The target is a DinB family protein from Acidobacteriota.

Target sequence: MQFDSIADIYATADAVRKDTTEFADSITAEESAVLAEGETWTLQSVFEHMSLVDDQILWVVEKLVAKAEKAANGDALPPVAISSGFVATLNEFASSKLTAPDRVQPSGEVSIPDSVRRLEDSLLGLIALRESIEKTDLSQHHIPHPYLGNLTAPEWMVLRNGHEMRHVAQARAILGKIR

Starting minibinder: MSELKKEFLEVMKDEEGISEVIDEAIEYSKENNIGELDDEKVAKYAFQMLLVKHYDLFLLYPLLSDDDEEFDRLYTAFENLVREKAIKRLKEVR

Here is the predicted structure of the unmutated complex.
Amino acid sequence: MQFDSIADIYATADAVRKDTTEFADSITAEESAVLAEGETWTLQSVFEHMSLVDDQILWVVEKLVAKAEKAANGDALPPVAISSGFVATLNEFASSKLTAPDRVQPSGEVSIPDSVRRLEDSLLGLIALRESIEKTDLSQHHIPHPYLGNLTAPEWMVLRNGHEMRHVAQARAILGKIR
Amino acid sequence: MSELKKEFLEVMKDEEGISEVIDEAIEYSKENNIGELDDEKVAKYAFQMLLVKHYDLFLLYPLLSDDDEEFDRLYTAFENLVREKAIKRLKEVR
Repeated sequence: MQFDSIADIYATADAVRKDTTEFADSITAEESAVLAEGETWTLQSVFEHMSLVDDQILWVVEKLVAKAEKAANGDALPPVAISSGFVATLNEFASSKLTAPDRVQPSGEVSIPDSVRRLEDSLLGLIALRESIEKTDLSQHHIPHPYLGNLTAPEWMVLRNGHEMRHVAQARAILGKIR
Repeated sequence: MSELKKEFLEVMKDEEGISEVIDEAIEYSKENNIGELDDEKVAKYAFQMLLVKHYDLFLLYPLLSDDDEEFDRLYTAFENLVREKAIKRLKEVR
């Protein structure tokens, strides 16, 4: 899927988070801590991982926006800085069996409600950046992703949405095993 | 900041560590028949493996640095260094 505007990215973020929150509300405390057969993470670990990644991506996007604003020269804004093959590359990465880096490995000790609260806070932080993101040429500034290489702020934001969707799907599958 | 720059320079100077990752990338590419006939793809994979190995460095340096140009220059230099070493190594083992 190709994102044609910043508005599309934010609309997707809101829709994804609504699904995440509604699903999280359906999970009991007892269910959240069960390690299902064949799984390495409990439900609460999956949600914790999502919150850690979301926080890191917010920090990356904040830095990229700051870099772009510092370099701004008044030129016309280009189209959204997302490479034409990025979504396909992201889907290929998502199906790989690569291990999550240590920094975003869940402790397993954070409750789903606390992880959801962290997710809500990080989305609010991203929303607070929206005016800057829409008004600034983000195409020339990158921070490397360990698996995907140099990404622009919009690419990090698309990654964020896809990552959340995939882990909610994982969590639904885990819950299916428990019930 | 000077600690992250020192760490990056140490990574760039670790010729044995870089060569070891390059050999791992070449072997993995051969075993999986992915990018094996395209030296540039194998070199890119080796660089990706080095980014993963030093995840915290490549995340924290650009986030905490006040000198954005310095990181970009070092990152580009490292990418070129790894690419050149990987391509040279591929020619040696074929």

None of these binders was made or tested, so every structure and every effect on binding is a prediction.

The first mutant, S65K/D72N, was predicted to be damaging. Ser65, in the loop between binder helices 3 and 4, had hydrogen-bonded through its backbone to target Lys63, which the new lysine only grazed. On helix 4, Asn72 gave up the salt bridge that Asp72 had made with target Lys67. Adding a positive charge and removing a negative one probably suited these target lysines poorly, though the two changes were not separated. The starting design remained the current lead.

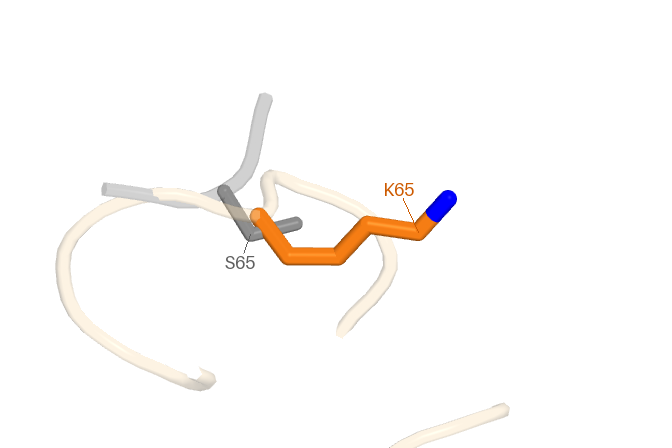
S65K, with no target residue near enough to draw; in the close-ups, old side chains are gray, new ones orange and target residues blue. The close-ups each come from a single predicted structure, whose polar contacts are dashed; the text counts only contacts that most of the models share.

Y55E/Y75M also gave a predicted loss. Tyr55, on binder helix 3, had hydrogen-bonded to target Gln56 and rested against Pro101, Arg103 and Pro146; glutamate kept only Pro101. On helix 4, Tyr75 had lain against target Pro144 and Asn150, whereas methionine just brushed Pro144. Aromatic rings pack well on prolines, and giving up both rings may have left too much of that surface uncovered.

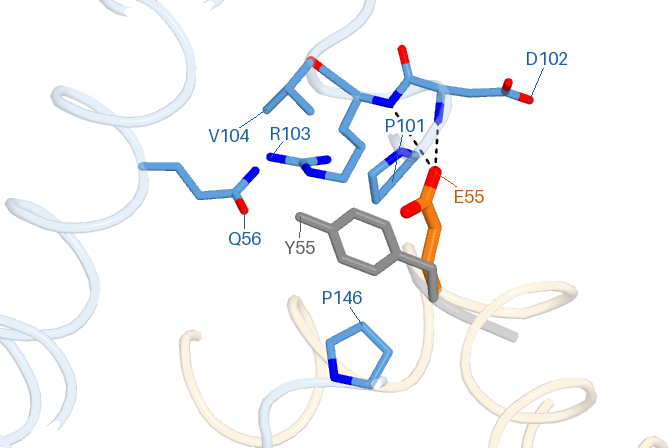
Y55E, shown with target Gln56, Pro101, Asp102, Arg103, Val104 and Pro146.

L51F/Y75F was predicted to be strongly advantageous and became the current lead. Leu51, on binder helix 3, had reached only target Pro146, but phenylalanine spread across Pro144, His145 and Pro146. A broad, flat ring seems a good match for this stretch of target loop. Phe75 stayed on Pro144 while losing Asn150, and binder Val52 picked up target Pro101. The contacts pointed to position 51, although this mutant alone could not divide the credit.

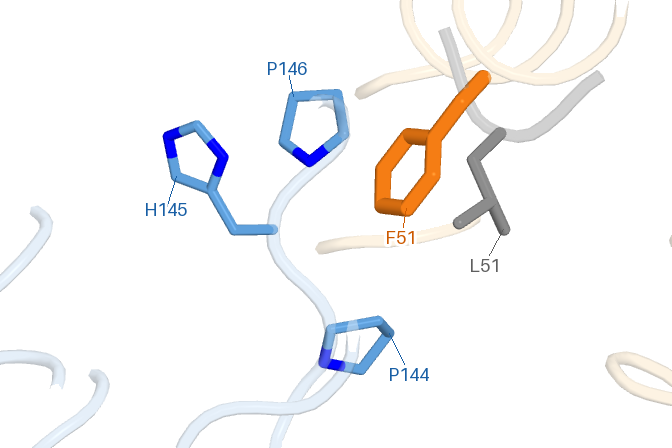
L51F beside target Pro144, His145 and Pro146.

L63E brought a large predicted loss. Leu63, at the end of binder helix 3, had sat against Trp59, Val60 and Lys63 on a target helix. Glutamate kept Trp59 and Lys63 but not Val60, and binder Asp66 lost a salt bridge to Lys63. Despite the nearby lysine, the new carboxylate formed no salt bridge of its own. The likely cost was pressing a charge into a largely nonpolar spot.

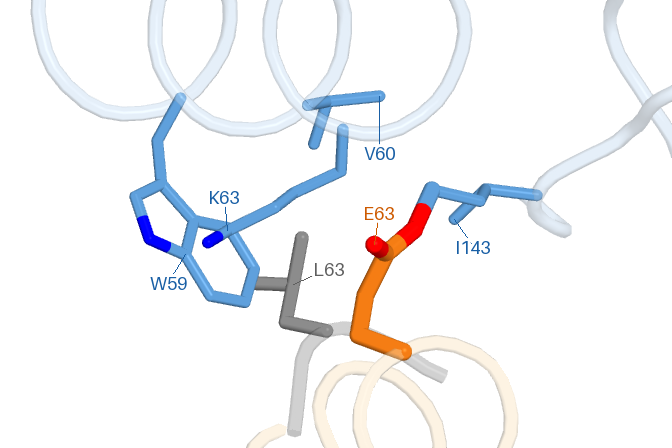
L63E with target Trp59, Val60, Lys63 and Ile143.

Y28F/L59E was predicted to be severely damaging. The mutant could not be placed reliably on the target, so there were no new contacts to read. In the current lead, Tyr28 on helix 2 only skimmed target Lys97, while Leu59 on helix 3 packed against Gln56 and Arg103. Putting a charge in the middle of the main binding helix is the more plausible culprit, but neither change was tried alone.

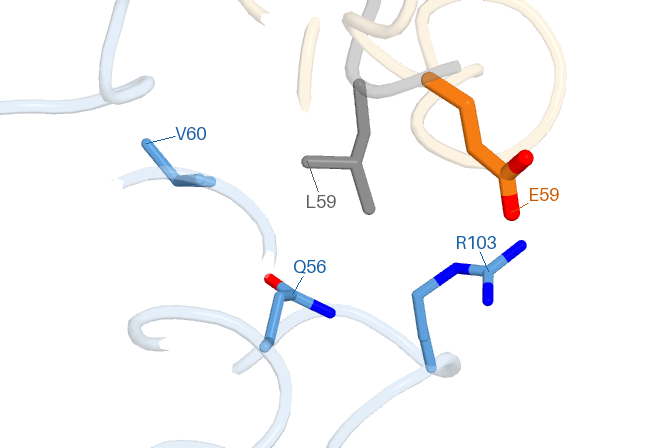
L59E, overlaid on the earlier design's pose, with target Gln56, Val60 and Arg103.

The single change L63W was another large predicted loss. Tryptophan touched target Trp59 and Lys63, as leucine had, and even added a hydrogen bond to the backbone of Trp59, but it lost Val60. The big indole ring may have been too bulky to let the binder settle against the target helix. An extra hydrogen bond was evidently no guarantee of a better design.

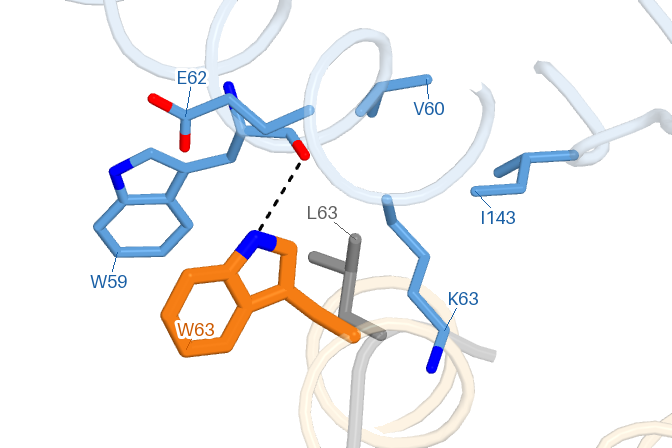
L63W among target Trp59, Val60, Glu62, Lys63 and Ile143.

F75Y, which restored the starting residue on binder helix 4, was predicted to be tolerated, and the current lead kept Phe75. Both rings lay on target Pro144, and the hydroxyl seemed to matter little. Because this mutant differed from the starting design only by L51F, it also showed that Phe51 accounted for essentially all of the earlier predicted gain.

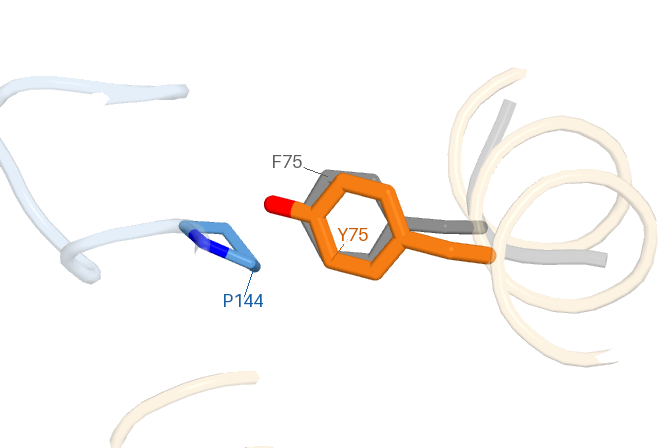
F75Y next to target Pro144.

With Y55I came a predicted loss. Isoleucine still reached target Pro101, Arg103 and Pro146, but both the hydrogen bond and the packing between Tyr55 and target Gln56 disappeared. Neighbors on helix 3 suffered too, as binder Val52 let go of Pro101 and Leu59 of Gln56. Hydrophobicity alone was apparently not enough here: tyrosine can cover the prolines and still extend a polar tip to the glutamine.

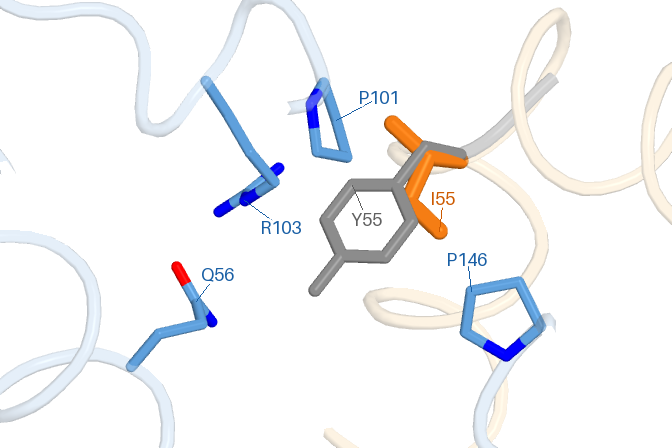
Y55I with target Gln56, Pro101, Arg103 and Pro146.

Y45W/F51Q, both on binder helix 3, was predicted to be damaging. Tyr45 had made only glancing contact with target Leu98, and tryptophan found no lasting partner. Gln51 held on to target Pro146 but left Pro144 and His145, shrinking to the footprint of the original leucine. Losing the ring at position 51 probably explains the result, though the tryptophan may have contributed.

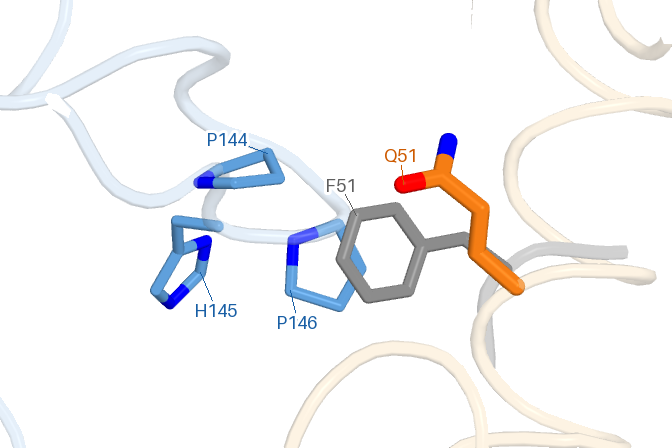
F51Q facing target Pro144, His145 and Pro146.

Y45I was predicted to be neutral and was not carried forward. Isoleucine gave up the faint contact between Tyr45 and target Leu98, while binder Tyr28 came to rest on that leucine. Position 45 appeared to sit at the fringe of the interface, where an aromatic ring was dispensable.

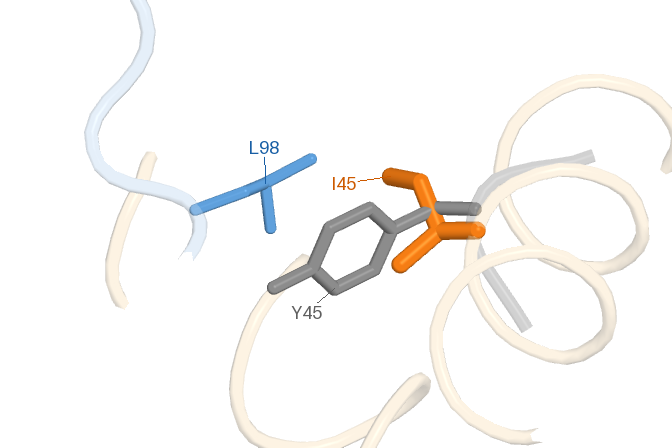
Y45I near target Leu98.

F71I/F75V produced a large predicted loss, and no trustworthy pose emerged. The two phenylalanines, a turn apart on binder helix 4, had both pressed on target Pro144. Isoleucine and valine are smaller and branch close to the backbone, so they may have fallen short of the proline, and they are also less favorable in a helix. Whether one change or both did the harm was unresolved.

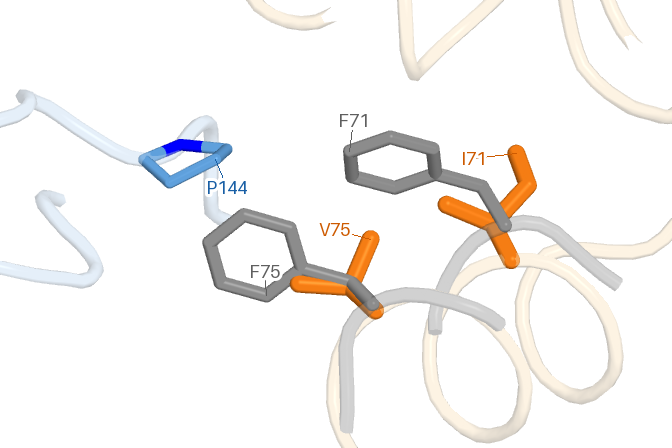
F71I/F75V, overlaid on the earlier design's pose, with target Pro144.

L63A was predicted to be advantageous, and it joined L51F/Y75F in the current lead. Alanine kept leucine's contacts with target Trp59 and Lys63, though not Val60. Elsewhere the interface shifted: binder Gln48 and Val52 gained target Leu98, and the backbone of Ser65 hydrogen-bonded to target Lys67. In exchange, Val52 left target Tyr147, Tyr55 left Arg103, and Asp66 lost its salt bridge to Lys63.

The Val60 contact and that salt bridge had also vanished with L63E, so their absence was unlikely to explain that mutant's predicted loss. Taken together, the changes at binder position 63 suggest a tight, nonpolar spot, where a small side chain lets the binder seat better and bulk or charge gets in the way.

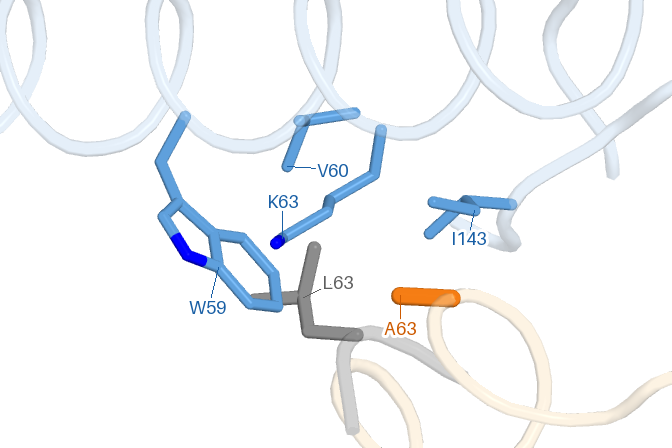
L63A with target Trp59, Val60, Lys63 and Ile143.

F51W/D68E was predicted to be strongly damaging. Trp51 covered target Pro144, His145 and Pro146 just as phenylalanine had, and Glu68, on binder helix 4, preserved the aspartate's salt bridge to target Lys67 and hydrogen bond to His141. Binder Val52 lost target Leu98, while Leu59 gained target Trp59. These small differences do not explain so large a loss. Both new side chains were bigger and may have strained the fit, but neither could be blamed individually.

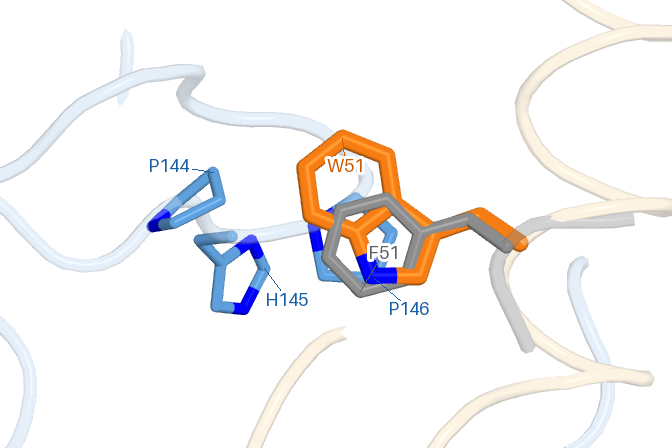
F51W against target Pro144, His145 and Pro146.

Q48S/T76E was predicted to be tolerated, leaving the current lead as it was. Gln48, on binder helix 3, had packed against target Leu98 and Tyr147. Serine kept Leu98 and hydrogen-bonded to the backbone of Pro146, while binder Lys44 took over at Tyr147, packing on it and bonding to its backbone. The new contacts may have offset the one lost. Position 76, on helix 4, did not engage the target consistently as either threonine or glutamate.

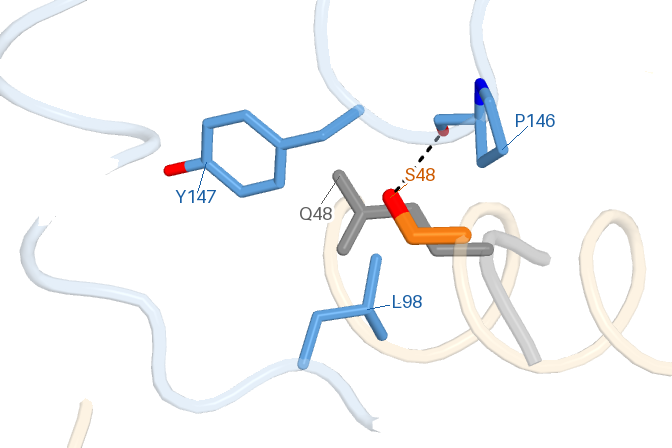
Q48S with target Leu98, Pro146 and Tyr147.

I34G led to a predicted loss. Ile34, in the loop after binder helix 2, had leaned on target Lys97, whose long side chain offers a nonpolar surface. Glycine had nothing to put there, and binder Gln48 and Val52 also lost hold of target Leu98. The isoleucine may have steadied this edge of the interface, and a more flexible loop could have added to the cost.

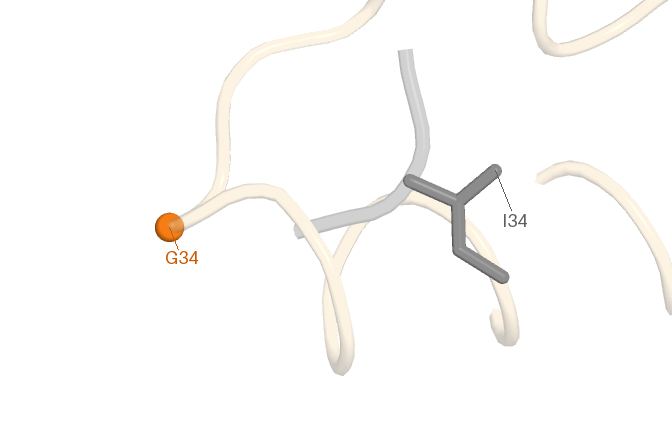
I34G, with the previous binder overlaid on the new pose and no target residue near enough to draw.

The best design overall was L51F/L63A/Y75F, a large predicted gain over the start, with a confidently modelled interface.

Its sequence: MSELKKEFLEVMKDEEGISEVIDEAIEYSKENNIGELDDEKVAKYAFQMLFVKHYDLFLLYPALSDDDEEFDRLFTAFENLVREKAIKRLKEVR

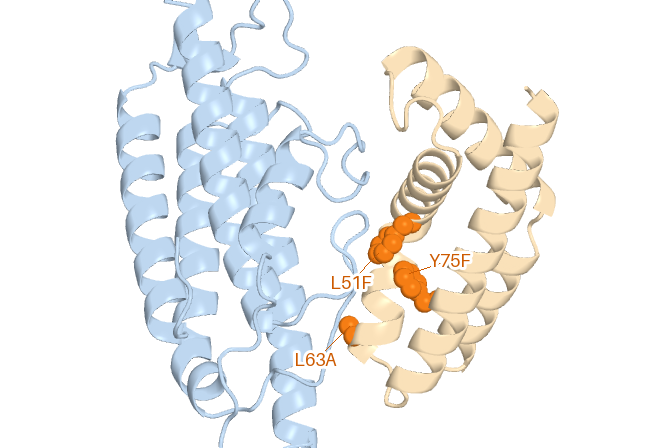
The whole final complex, with the target in pale blue, the binder in pale orange and side chains that differ from the start as orange spheres.

For this target, the predictions favor aromatic rings gathered around the loop from Pro144 to Pro146. That means phenylalanine at binder position 51, tyrosine at 55, where it also reaches target Pro101 and Gln56, and rings on helix 4, with phenylalanine at 71 and either phenylalanine or tyrosine at 75. They favor a small, nonpolar residue at binder position 63, facing target Trp59 and Lys63, and keeping Leu59 in the middle of helix 3 and Ile34 against target Lys97. The best model also paired binder Asp56 with target Arg103 and Asp68 with Lys67, although neither pairing was tested on its own. Binder positions 45, 48 and 76 appeared more forgiving.

The predictions argue against charge or bulk at binder position 63, isoleucine at 55 and glycine at 34. With less certainty, since the changes came in pairs, they also discourage glutamate at 55 or 59, glutamine or tryptophan at 51, trading both helix 4 rings for smaller branched side chains, and making the binder more positive near the target's Lys63 and Lys67.